Client: The target is a PD-(D/E)XK endonuclease-like domain-containing protein from Sorangium cellulosum. The site is a largely hydrophobic surface between its helices and sheet, together with the edge of a strand.

Target sequence: MPRPDLTVSRGGRVVMVLDTKYRDLAAKEIGDGILYQLSIYGVAFCPAEPAPPVPVVALYPGDASRAEETAVELCAPGRRPIPIYLRPVEWVEASRAVRSAGGRSRAVALAEGWIRAT

Starting minibinder, 86 residues: NKKKIKKKIKKLFKLLIAIIVIRYIIHLLKSKGGGAQNIKIKKIDDDDDDDDDTYEIVLSPNPNDDPENDIVIRVRSPAALESLLQ

A model of the two together, with the target as the first chain:
């Protein structure tokens, strides 16, 4: 059974798969190995129709204020498309959101941006 | 020595992400439930070779309701999450 860093389940069904990569995954270097691993997650956790495909999100350190995120669809014959998102995380802002007294609302906004289906 | 530092940084990045996501999901349940919520954290003992332990965090919007309404977060973590989520 594949082991992503984090899964969320509701009613016994996985609804989100999230993995972290400590690599610069901006358009410069999305290695085939990373896409292969994320594809395995997407296939393994894909529910039967009519439930929608479960998004797979990879988070990496980067500049979230730029439009650097990547969205890829895993497409294979006989399989419905599975969305894969590669999204940057600004380490300093994330650390501040965890450590500061006023950071809880910032943490909520960060996470909402990471897990969105679009 | 640089290899050890890089491994620690990777672990910290994973832990930071996990904390933020877990706090967000707890926030969503509090904003929608409006009532008391039960949060249970259980360490899953596995025999894998990796450094990380697996934690299961069960969020029950209504503790007296059917467990099918629970949200379960499964996280691979290099550190005990229980103290960090307090």
């Amino acid at each position: 059974m594949p082991r992503p860093d984090l899964t969320v389940s509701r009613g016994g069904r996985v609804v989100m798969v999230l993995d972290t990569k400590y690599r610069d995954l901006a358009a410069k270097e999305i290695g085939d190995g990373i896409l292969y691993q994320l594809s395995i997650y997407g296939v393994a956790f894909c529910p039967a129709e009519p439930a929608p495909p479960v998004p797979v999100v990879a988070l990496y350190p980067g500049d979230a204020s730029r439009a650097e995120e990547t969205a890829v669809e895993l497409c294979a014959p006989g399989r419905r498309p599975i969305p894969i998102y590669l999204r940057p995380v600004e380490w300093v802002e994330a650390s501040r959101a965890v450590r500061s007294a006023g950071g809880r609302s910032r943490a909520v906004a960060l996470a909402e941006g990471w897990i969105r289906a679009t | 020595n640089k290899k050890k530092i890089k491994k620690k940084i990777k672990k910290l990045f994973k832990l930071l992400i996990a904390i933020i996501v877990i706090r967000y999901i707890i926030h969503l349940l509090k904003s929608k439930g409006g009532g008391a919520q039960n949060i249970k954290i259980k360490k899953i003992d596995d025999d894998d070779d990796d450094d990380d332990d697996t934690y299961e965090i069960v969020l029950s919007p209504n503790p007296n309701d059917d467990p099918e309404n629970d949200i379960v977060i499964r996280v691979r973590s290099p550190a005990a999450l229980e103290s960090l989520l307090q």

How do they fit together?

Consultant: The binder lays its first helix along that surface and pairs its third strand with the target's strand edge. The structures and the direction of each shift in binding are computed predictions, unconfirmed by measurement. Each mutant is built on and compared with the best design so far, called the reference.

Client: What does I73→S do in the binder's third strand?

Consultant: Predicted binding is weaker, so I73 stays. Isoleucine rests against target L6, whereas serine only grazes target T7 and V8. The small polar side chain probably takes hydrophobic support away from the strand pairing.

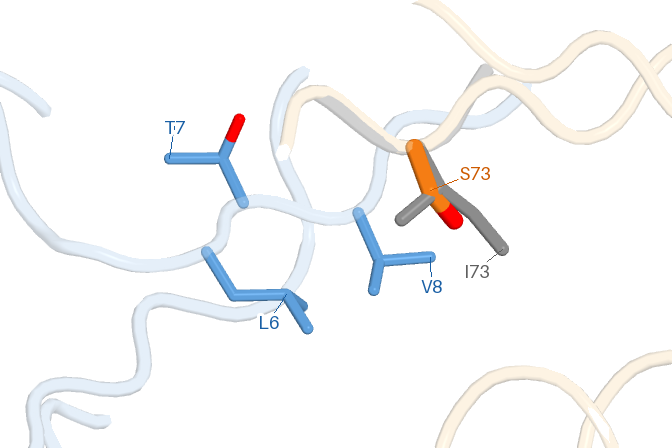
I73→S beside target L6, T7 and V8, with the old side chain gray, the new one orange and target residues blue. Throughout, dashed lines are the polar contacts of just the one model drawn; the description keeps to bonds found in a majority of the models.

Client: And D48→K + D50→Y, in the binder's acidic loop?

Consultant: Predicted binding is about the same, and the reference stands. Lysine gives up the salt bridge to target R3, while tyrosine settles against that arginine. The effects may cancel, or both may be small.

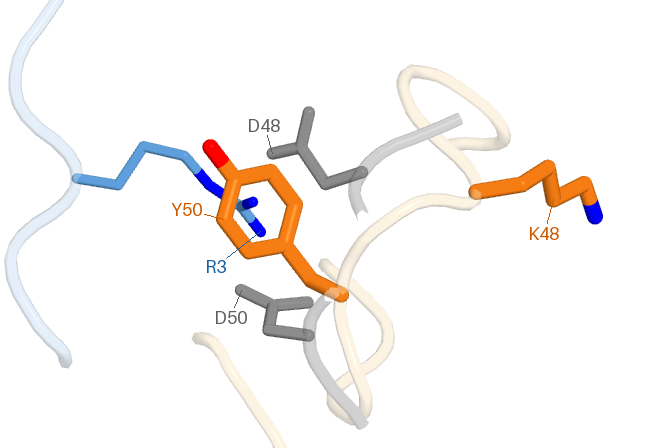
D48→K + D50→Y near target R3.

Client: What about R23→K in the first helix?

Consultant: It leaves predicted binding essentially unchanged and is not kept. Arginine donates a hydrogen bond to the backbone of target V98, a residue lysine hardly reaches. That bond seems to contribute little.

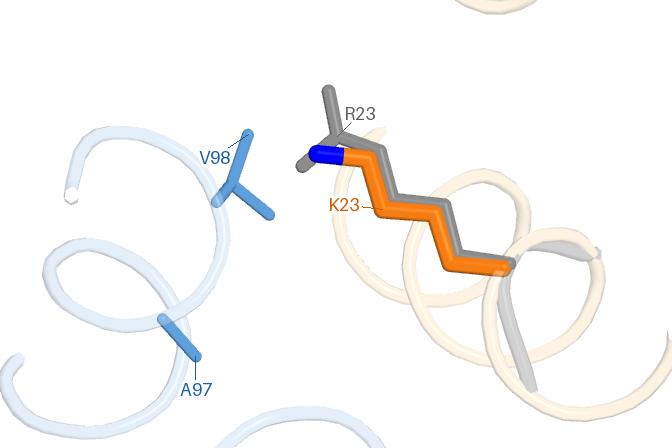
R23→K beside target A97 and V98.

Client: And R23→W at the same position?

Consultant: Predicted binding is stronger, and this mutant becomes the reference. Tryptophan trades the hydrogen bond for packing against target V98, R104 and A107. Its broad ring probably covers nonpolar surface that the slender, charged arginine and lysine leave exposed.

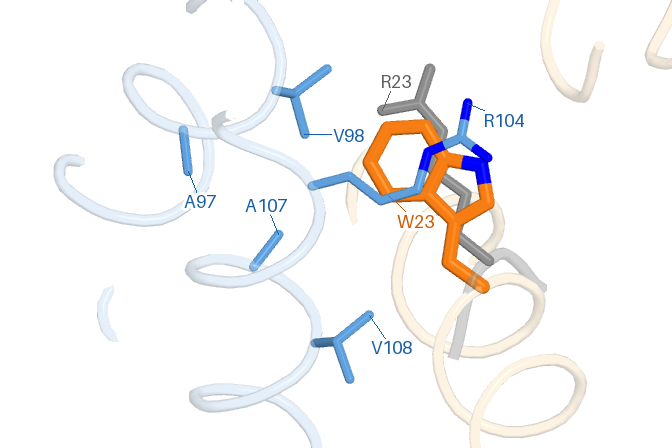
R23→W with target V98, R104 and A107.

Client: How does L16→V + L84→Y fare?

Consultant: The pair gives stronger predicted binding, and both changes join W23 in the reference. In the helix, valine keeps leucine's contacts with target W91 and A94 but drops S95 and V98. In the binder's tail, where leucine had no lasting contact, Y84 lies against target V98 and forms a backbone hydrogen bond to target R104. Binder Q86 also gains a backbone bond to R104. Recruiting the tail may help, but this mutant cannot separate the two changes.

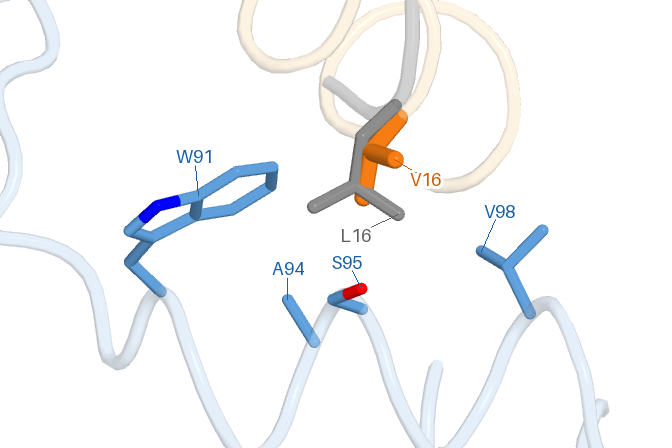
L16→V with target W91, A94, S95 and V98.

Client: What happens with L12→K + V21→I, both in the helix?

Consultant: Predicted binding holds level, so neither is adopted. Lysine still leans on target W91 and adds a hydrogen bond to S95, perhaps offset by the nearby positive charge of target R99. Isoleucine retains target L6 and W114 while exchanging L18 for I115.

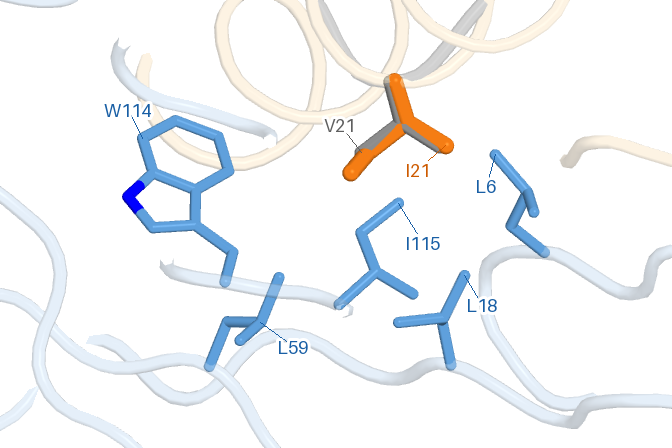
V21→I among target L6, L18, W114 and I115.

Client: And L28→Q, farther along the helix?

Consultant: There is no real shift in predicted binding, and L28 remains. Leucine has no consistent partner and glutamine only brushes target E112, which suggests a position at the margin of the interface.

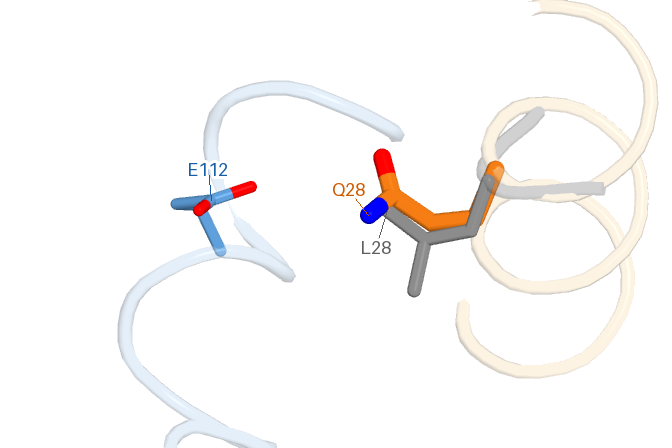
L28→Q near target E112.

Client: What does Q86→N do at the binder's C terminus?

Consultant: Binding is predicted to be similar, so Q86 stays. Asparagine loses the backbone hydrogen bond to target R104 and keeps only a glancing contact. That terminal bond appears dispensable.

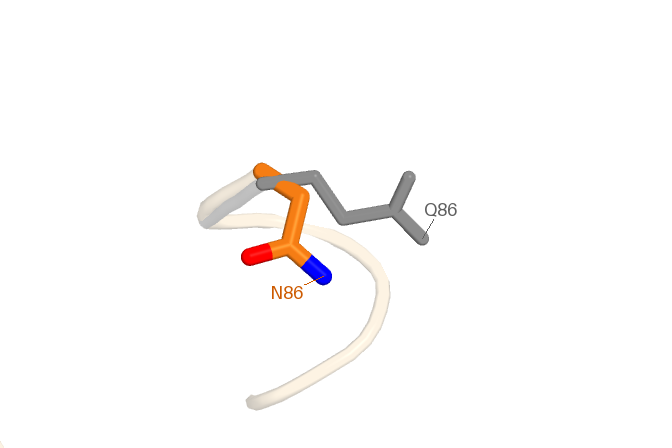
Q86→N, with no target residue close enough to be drawn.

Client: What about I20→R in the middle of the helix?

Consultant: Predicted binding is much weaker, and the reference keeps I20. Isoleucine nestles among target A94, V98, A107 and W114. Arginine reaches all of them and even hydrogen-bonds to the A94 backbone, but burying a charge among nonpolar side chains probably costs far more than that bond returns.

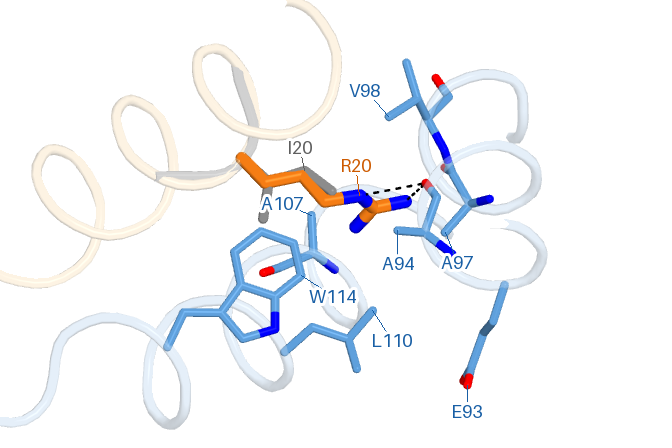
I20→R among target A94, V98, A107 and W114.

Client: And L12→K + I71→V?

Consultant: This mutant matches the reference in predicted binding and is set aside. Lysine again preserves the contact with target W91 while sitting near positively charged R99. In the third strand, the shorter valine largely loses isoleucine's contact with target R10, at no evident net cost.

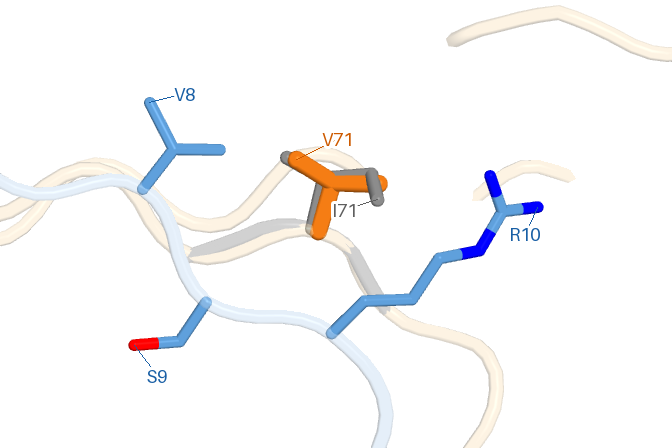
I71→V beside target V8, S9 and R10.

Client: What if the pairing is V21→I + I71→V?

Consultant: Predicted binding hardly moves, and neither is carried forward. Isoleucine keeps target L6 and W114 but loses L18, while V71 only skims the target's strand. Both positions seem to accept either branched hydrophobic residue.

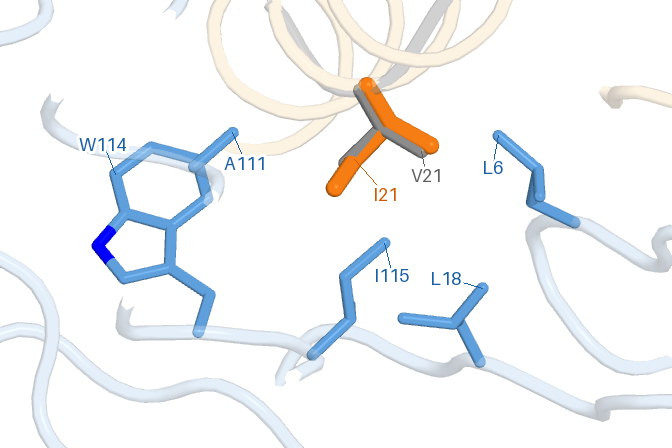
V21→I with target L6, L18, A111, W114 and I115.

Client: How does W23→E compare?

Consultant: It makes predicted binding weaker, so tryptophan stays. Glutamate forms a salt bridge with target R104 but surrenders the ring's packing against V98, R104 and A107. Together with the arginine and lysine results, this suggests that covering the patch matters more than a polar bond.

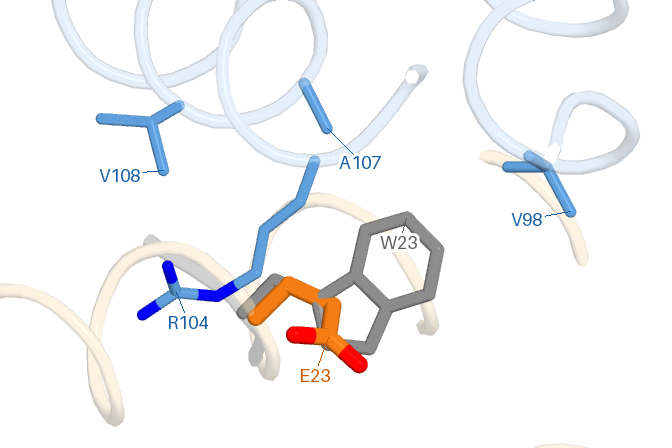
W23→E with target V98, R104 and A107.

Client: What about R74→S + L85→Y, in the third strand and tail?

Consultant: Binding is predicted to be far weaker, and both are dropped. Their own contacts do not explain it: position 74 keeps its backbone hydrogen bond with target T7, and neither residue at 85 engages the target consistently. Elsewhere, binder V21, I73 and Y84 lose their contacts with target L18, L6 and V98, respectively. The effect may be indirect, and neither change can be singled out.

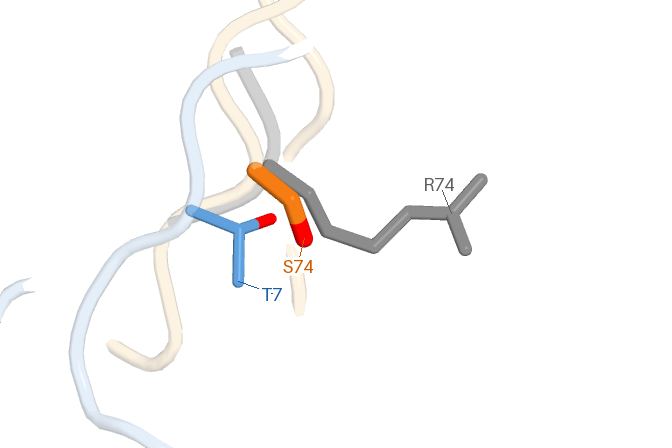
R74→S beside target T7.

Client: And D48→N in the acidic loop?

Consultant: Predicted binding is comparable, leaving D48 in place. Asparagine touches target R3 without the salt bridge, and binder R76 gains a salt bridge with target D5. The charge at 48 seems unnecessary, perhaps because neighboring aspartates also pair with R3.

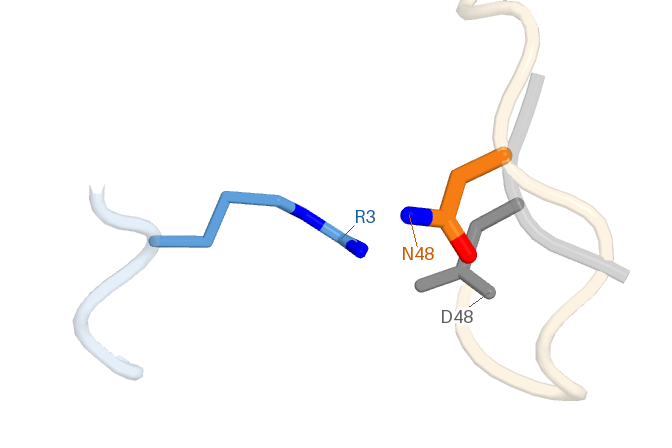
D48→N near target R3.

Client: What comes of W23→F + Y24→L?

Consultant: Little difference in predicted binding, so the reference is retained. Phenylalanine still covers target V98 and R104 but loses A107. Leucine holds target A111 and I115 while letting go of V108 and E112. Somewhat smaller hydrophobic side chains apparently suffice on this stretch of helix.

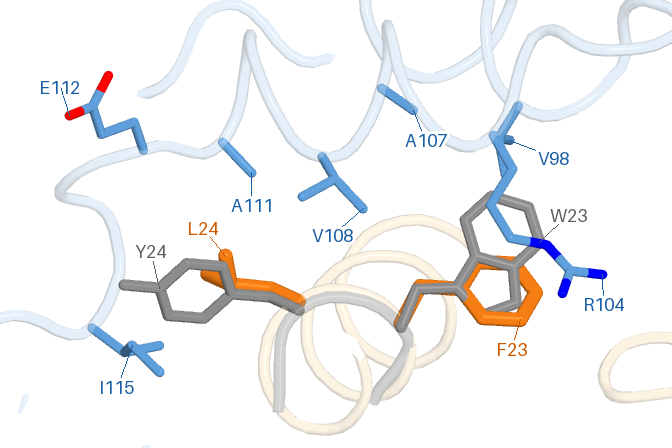
W23→F + Y24→L with target V98, R104, A107, V108, A111, E112 and I115.

Client: How about F13→W + I25→M, both in the helix?

Consultant: Predicted binding comes out weaker, and neither is kept. F13 occupies a pocket formed by target T20, Y22, L59, Y60, P61, V89 and W91. Tryptophan adds target K21 to these, and methionine reaches target I115 as well as the original V8. However, binder V21 loses target L18, and binder I73 loses target L6. Extra bulk may unsettle the fit, though either change could be responsible.

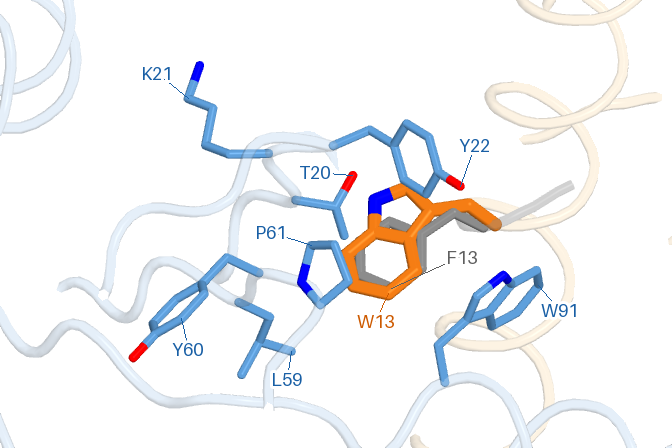
F13→W among target T20, K21, Y22, L59, Y60, P61 and W91.

Client: And D53→G + S83→K?

Consultant: Predicted binding stays about where it is, as does the reference. Position 53 in the binder's second strand and position 83 in its tail have no stable contact with the target before or after, which probably explains the indifference.

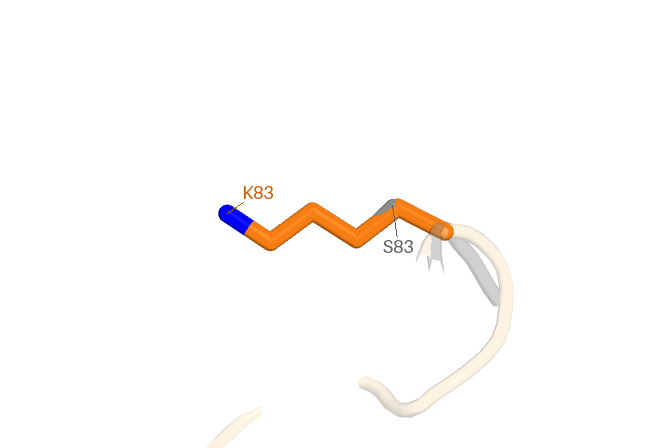
S83→K, with no target residue near enough to show.

Client: What does V16→I do?

Consultant: The prediction is for similar binding, so valine stays. Isoleucine keeps target W91 and A94 and extends to S95, but the extra reach brings no apparent benefit.

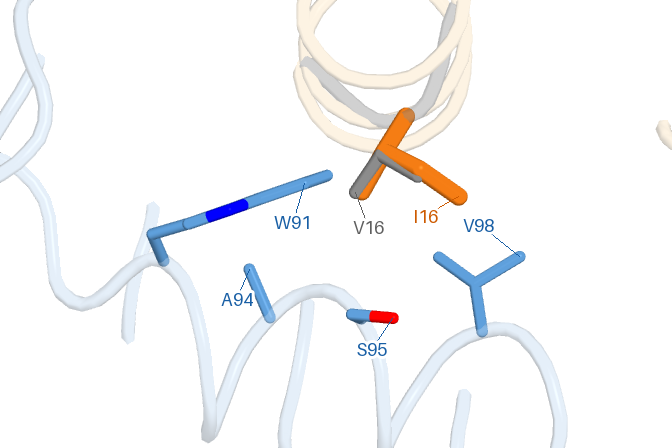
V16→I with target W91, A94, S95 and V98.

Client: Which design is best overall?

Consultant: The one carrying L16→V + R23→W + L84→Y. Its predicted binding is stronger than the starting design's, and its interface is modelled with confidence.

Final sequence: NKKKIKKKIKKLFKLVIAIIVIWYIIHLLKSKGGGAQNIKIKKIDDDDDDDDDTYEIVLSPNPNDDPENDIVIRVRSPAALESYLQ

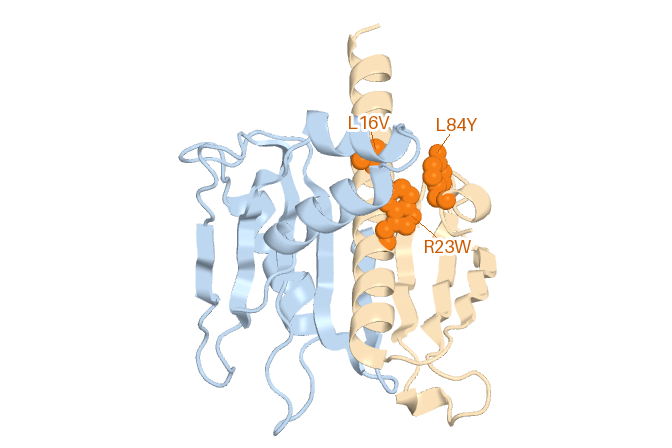
The final complex, with the target pale blue, the binder pale orange and side chains that differ from the start as orange spheres.

Client: So what does this target want from a binder?

Consultant: The predictions favor a hydrophobic helix face, with binder F13 in its pocket, I17 and V21 against target W114, and a nonpolar residue at 20. Position 23 does best with an aromatic ring over target V98 and R104. Valine or isoleucine serves at 16 and 21, and Y84 in the tail is favored in combination with V16.

Beside the helix, the predictions favor backbone pairing along the target's strand edge, supported by hydrophobic I73 against target L6. Binder positions 28, 48, 53, 83 and 86 tolerate the substitutions tried.

They argue against burying a charge at 20, replacing the ring at 23 with a charged side chain, or putting a small polar residue at 73. They also disfavor the pairs F13→W + I25→M and, especially, R74→S + L85→Y. At positions 20 and 23, a new hydrogen bond or salt bridge is not predicted to make up for a lost hydrophobic fit.